# Mutating a minibinder against an archaeal thioredoxin

An exposed β-strand beside a helix poses a mixed chemical problem: a partner must satisfy backbone hydrogen bonds, cover nonpolar side chains and accommodate the charges around them. Here such a site belongs to thioredoxin from a Desulfurococcaceae archaeon, and the partner is a 93-residue minibinder. All structures and binding effects are computed, not measured, and may be mistaken.

Target sequence: MYELRSKEEFIRALNGNEVVLVGFYEPGIRENRVFDESLKNLERVIDQRILVCRVNMKDHPEINHSIYKAPTIRVYYKGELVFEQIGCLNTVELNVKVIRRGIREVFRKRNINVRV

Starting binder: VLRYDMDLTAASMLLFVDSAFPSPEDLLEFVLVLDDQLQKNPDRRSPEVDAAFETAAASLRRLARRPAESYSESDKDEVRRDVAAFVRAIEAN

The binder's N-terminal strand pairs with target V82, E84 and I86. Its first two helices face the target helix bearing L94, K97, V98 and R101, and the second also reaches the target loop from C88 to N90. Each candidate adds mutations to the best design so far, the incumbent, and is compared with it. Mutations always refer to the binder.

## 1. Y4F/M6I

The Y4F/M6I variant's predicted grip on the target is looser than the starting design's. In the incumbent, strand residue Y4 rests against target F83, Q85, V98 and G102, while M6, in the following loop, lies along target Q85 to L89. Losing a hydroxyl or replacing flexible methionine with branched isoleucine could each be responsible, but the variant cannot be placed reliably.

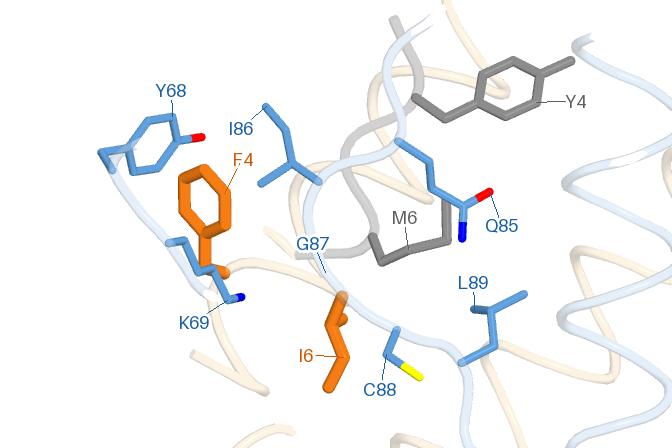
Y4F/M6I overlaid on the earlier pose near target K69 and Q85 to L89, with old side chains gray, new ones orange and target residues blue. The close-ups each come from a single predicted structure, whose polar contacts are dashed; a bond that most other predictions lack is treated as absent in the text.

## 2. L2W/M6I/D36A/K40Q

For the binder carrying L2W/M6I/D36A/K40Q, the computed association is disfavored relative to the incumbent. Binder L2 normally touches target F83, G102, E105 and V106, where tryptophan may be too large. In the second helix, D36 hydrogen-bonds to target N90, which alanine's side chain cannot do, and K40 to the backbone of target C88. With the new arrangement uncertain, no single mutation can be blamed.

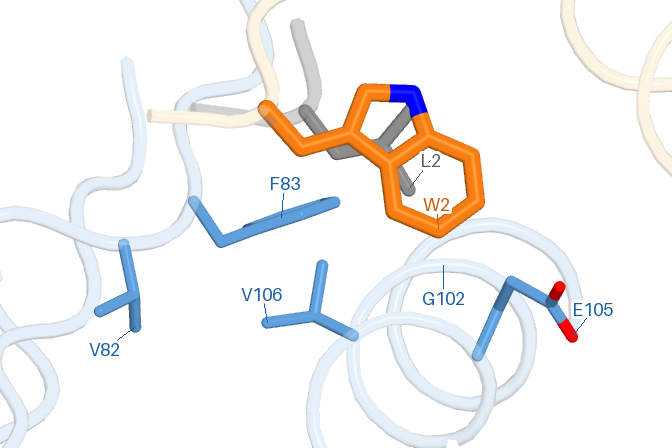
L2W beside target V82, F83, G102, E105 and V106.

## 3. M13D/K40V

M13D/K40V is expected to make the binder inferior to the incumbent. Binder M13, in the first helix, only grazes target R101, and valine at position 40 cannot reproduce lysine's hydrogen bond to the target C88 backbone. That loss is a plausible cost, although the added aspartate may also matter, and no dependable model of the complex emerges.

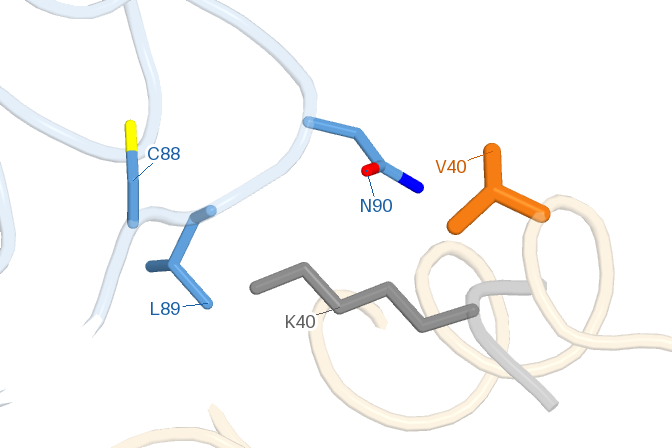
K40V overlaid on the earlier pose near target C88, L89 and N90.

## 4. Y4W/P22N

The Y4W/P22N variant is predicted to engage the target more strongly than the incumbent. Binder W4 preserves the strand pairing and the contacts with target F83, V98 and G102, while trading Q85 for R101. The broader indole may better cover the space between the target's strand and helix. Binder position 22 shifts from brushing target R101 to brushing E105, and binder E29 gains a salt bridge to R101. Both mutations are carried forward, with the credit undivided.

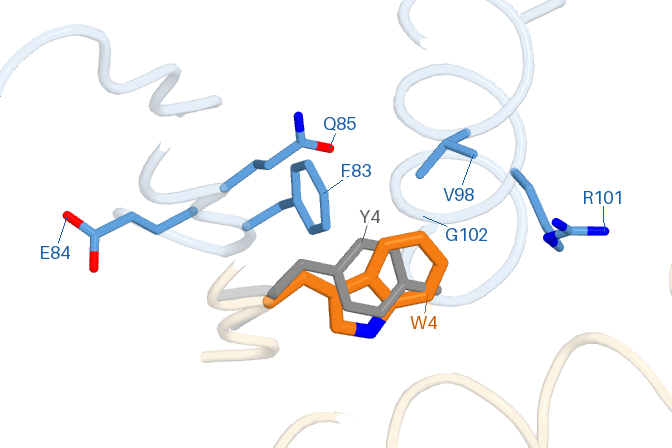
Y4W among target F83, E84, Q85, V98, R101 and G102.

## 5. M6F/F16Y

What M6F/F16Y does to predicted binding is reduce it greatly. The incumbent's M6 follows the target from Q85 to L89, and its F16, in the first helix, leans on target V98. A rigid ring may fit poorly where methionine bends, or the added hydroxyl may be unwelcome. The variant's position is too uncertain to distinguish these explanations.

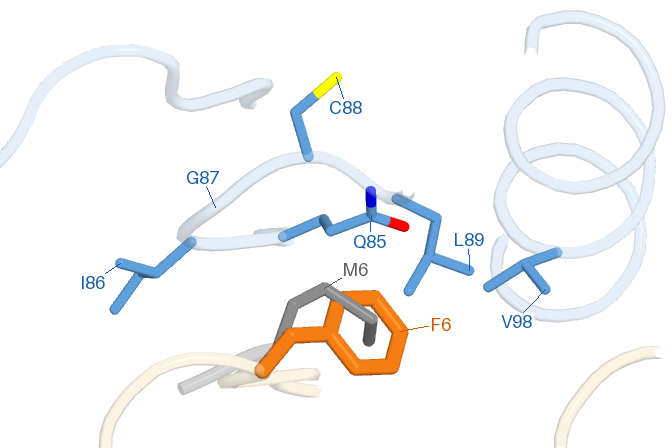
M6F beside target Q85 to L89 and V98.

## 6. W4I

For W4I, the computed verdict on binding is unfavorable. Isoleucine suits a β-strand, but it is much smaller than the tryptophan spanning target F83, V98, R101 and G102. Although no trustworthy geometry results, this lone mutation suggests that hydrophobicity is not enough and that the position benefits from a broad side chain.

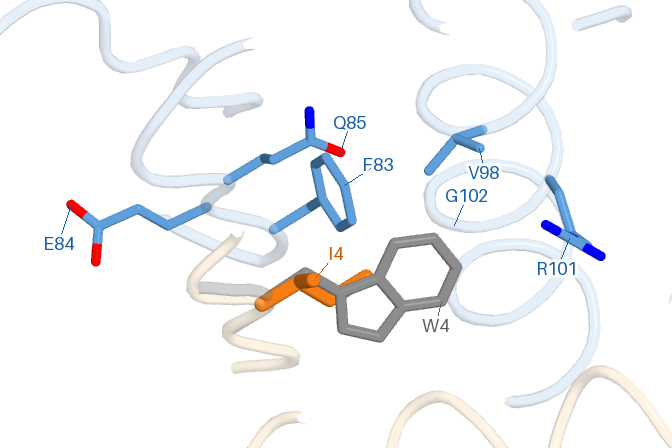
W4I among target F83, E84, Q85, V98, R101 and G102.

## 7. F16Y/E29D

The modelled grip of F16Y/E29D is about as tight as before. Binder Y16 keeps target V98 and adds a hydrogen bond to R101. In the second helix, D29 retains the salt bridge to target R101, forms one with K97 and touches L94, and binder E25 also pairs with K97. Meanwhile, binder M6 and K40 lose contact with target C88 and N90, respectively. The extra polar bonds bring no net gain, so the incumbent stays. The tolerance of Y16 here casts suspicion on M6F in candidate 5.

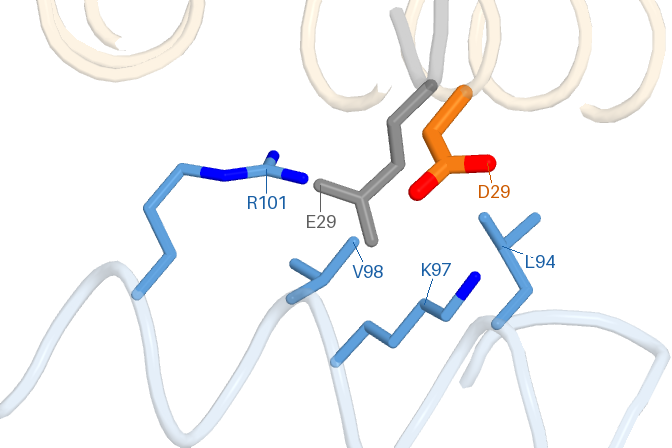
E29D near target L94, K97, V98 and R101.

## 8. R3Y/N22F/E29K/V33I

With R3Y/N22F/E29K/V33I, association is predicted to be strongly disfavored. Tyrosine cannot maintain binder R3's salt bridge to target E84, and E29K puts a positive charge where an acid faced target K97 and R101. Binder N22 and V33 made only glancing contacts. Lost charge complementarity is a reasonable inference, though there is no credible model to confirm it.

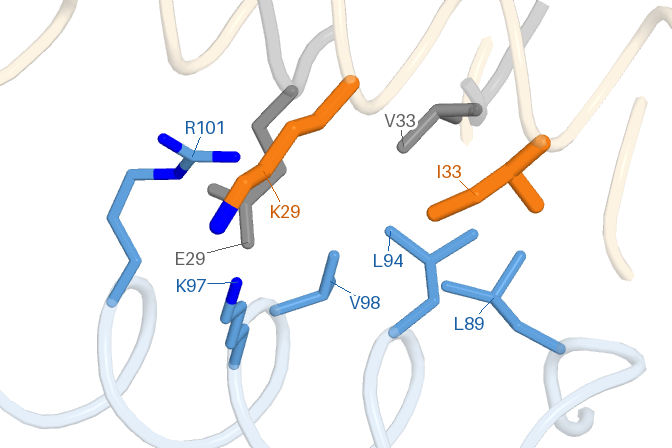
E29K/V33I overlaid on the earlier pose near target L89, L94, K97, V98 and R101.

## 9. L15E/F16M

L15E/F16M is expected to make the binder superior to the incumbent. Binder position 15 has no persistent target contact before or after. Position 16 gives up its contact with target V98 and instead hydrogen-bonds through its backbone to R101, while binder L2, M6 and K40 lose contacts with target G102, I86 and N90, respectively. The first helix may settle differently, but the contacts do not clearly explain the gain. Both mutations are kept.

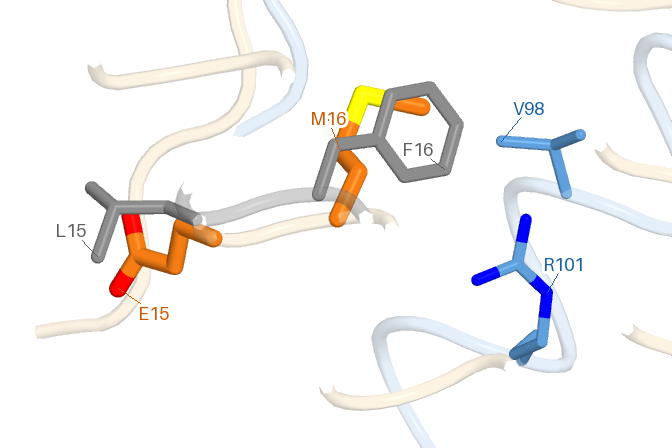
L15E/F16M with target V98 and R101.

## 10. R3I/S19N/A20Q/D36Q

The R3I/S19N/A20Q/D36Q variant is predicted to engage the target far less strongly than the incumbent. R3I removes the charge paired with target E84. The other mutations enlarge binder S19, which hydrogen-bonds to target R101, A20, which skims that arginine, and D36, which bonds to target N90. Longer side chains could misalign these bonds, but the complex is left unresolved.

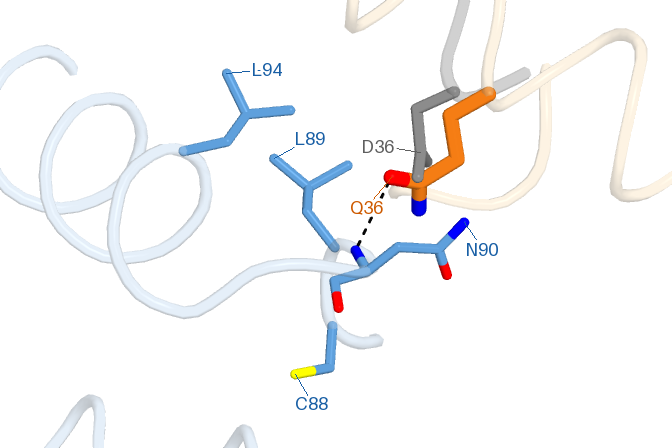
D36Q near target C88, L89, N90 and L94.

## 11. V33Y

What V33Y does to computed binding is essentially nothing. Valine in the binder's second helix lightly touches target L89, L94 and V98, whereas tyrosine sits firmly against L89. Binder M6 gains contact with target I86 and V98, and binder E29 bonds to the V98 backbone, but binder L32 loses target L94. These changes may offset one another, and the mutation is not retained.

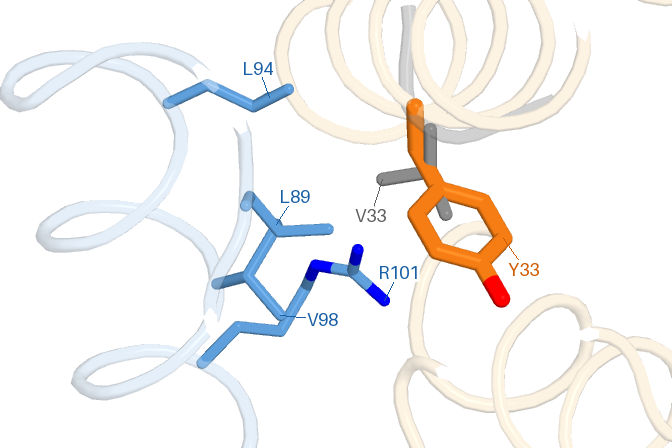
V33Y near target L89, L94, V98 and R101.

## 12. W4F/M6F/D36H/V49I

For W4F/M6F/D36H/V49I, the predicted effect on binding is strongly unfavorable, and no reliable placement is found. The candidate shrinks the ring against target F83 and V98, stiffens the side chain along target Q85 to L89, and replaces the carboxylate bonded to target N90. Binder V49, in the third helix, had no lasting target contact. Any of the interface changes could contribute.

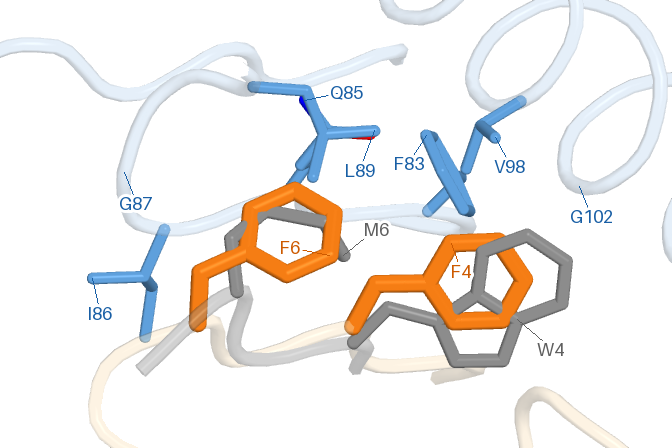
W4F/M6F with target F83, Q85, I86, G87, L89, V98 and G102.

## 13. L14D/L28E/D35A/I90L

The L14D/L28E/D35A/I90L variant's modelled grip is tighter than before. These positions, in the binder's first, second and fourth helices, make no sustained target contact in either form. The one addition is between binder M6 and target V98. Altered helix packing or a more negative charge could help indirectly, but the contacts establish no cause. All four mutations enter the incumbent.

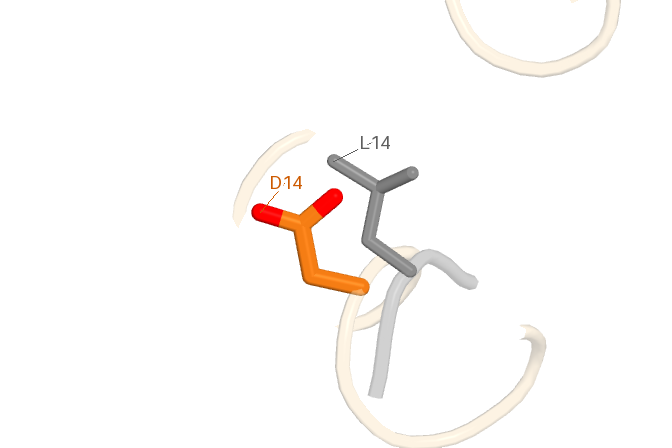
L14D, with no target residue close enough to draw.

## 14. D36Y

For the binder carrying D36Y, the computed association is disfavored relative to the incumbent. Tyrosine still touches target L89 and N90 but loses aspartate's hydrogen bonds to N90, including the one to its backbone. It bonds instead to the target C88 backbone, which binder K40 releases. This isolated exchange suggests that a compact carboxylate suits the loop better than a large ring.

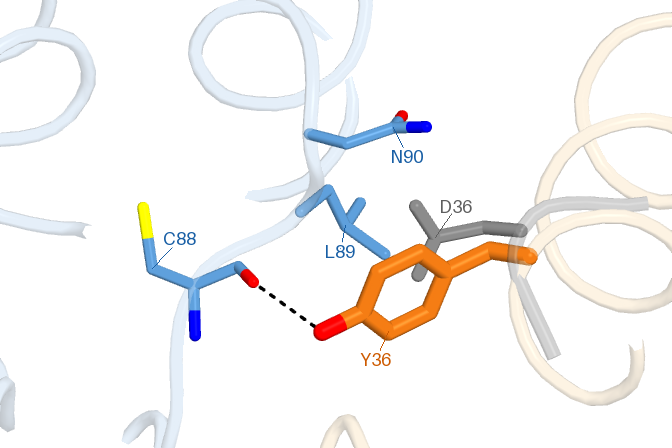
D36Y beside target C88, L89 and N90.

## 15. R3Y/E29M/L32G/D36S

R3Y/E29M/L32G/D36S is expected to leave the binder inferior to the incumbent. Binder Y3 and M29 still touch target E84 and R101, respectively, but without salt bridges. Binder G32 hardly reaches target L94, and S36 retains a hydrogen bond to target N90 while losing the one to its backbone. Binder S19 and D26 gain polar links to target E105 and R101, while M16 and N22 lose theirs. Together, the losses appear to outweigh the gains.

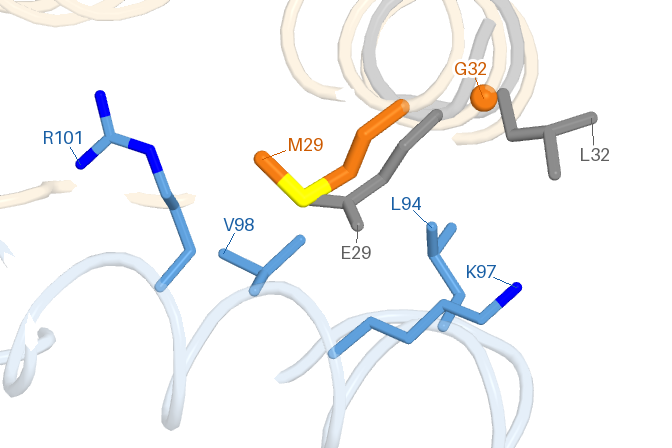
E29M/L32G near target L94, K97, V98 and R101.

## 16. M13R

The M13R variant is predicted to engage the target far more strongly than the incumbent. Yet neither methionine nor arginine holds a stable target contact from this first-helix position, and the only new interaction is a hydrogen bond from binder S19 to target E105. Arginine may steady the helix beside the binder's acidic D14 and E15, but the contacts do not account for so large an effect. M13R is carried forward.

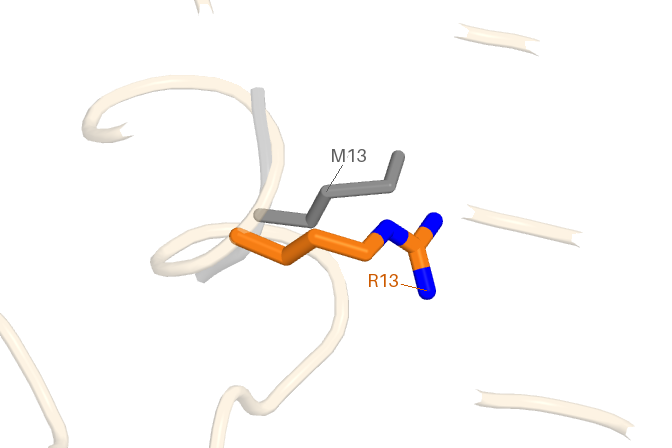
M13R, with no target residue close enough to draw.

## 17. D7S/Q39S

D7S/Q39S leaves predicted binding essentially unchanged. Serine at binder loop position 7 forfeits the salt bridge to target K69. In the second helix, S39 hydrogen-bonds to target N90 as glutamine did, and binder K40 gains contact with that asparagine. The K69 bridge therefore seems dispensable in this combination, but the incumbent stands.

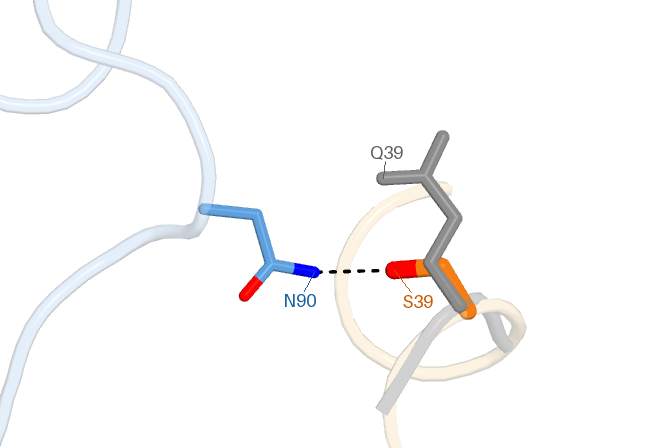
Q39S beside target N90.

## What this target asks of a binder

The best design is candidate 16, carrying Y4W/M13R/L14D/L15E/F16M/P22N/L28E/D35A/I90L. Its interface is modelled with confidence, and it is predicted to bind far better than the starting design.

Final binder: VLRWDMDLTAASRDEMVDSAFNSPEDLEEFVLVLADQLQKNPDRRSPEVDAAFETAAASLRRLARRPAESYSESDKDEVRRDVAAFVRALEAN

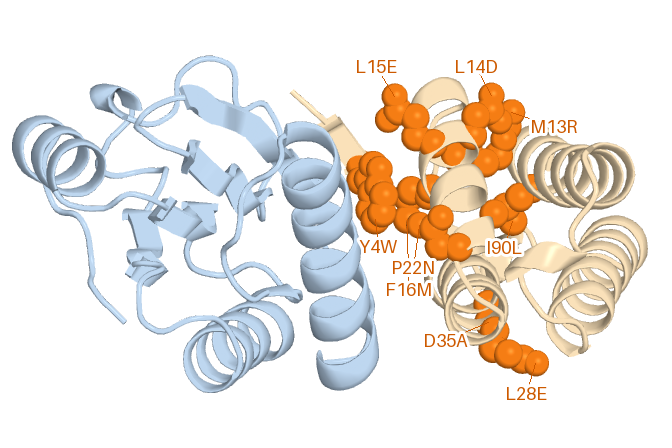
The final complex, with the target pale blue, the binder pale orange and side chains that differ from the start as orange spheres.

The predictions favor a binder strand paired with target V82, E84 and I86, with leucine at binder position 2 and a broad aromatic at position 4, where tryptophan covers target F83, V98, R101 and G102. Flexible methionine appears suited to position 6, since every candidate replacing it fares worse, although none does so alone.

Around this core, they favor complementary polar groups: binder R3 opposite target E84, an acid at binder position 29 opposite target K97 and R101, and binder D36 at target N90. The first helix adds hydrogen bonds to target R101 and E105, while binder L32 covers target L94. Binder positions 7, 33 and 39 seem more permissive. Arginine at position 13 is strongly favored despite lacking a steady target contact.

The models argue most directly against isoleucine at binder position 4 and tyrosine at position 36. With less certainty, they discourage branched or aromatic residues at position 6 and removing or reversing the charges at positions 3 and 29. Additional contacts do not by themselves improve predicted binding.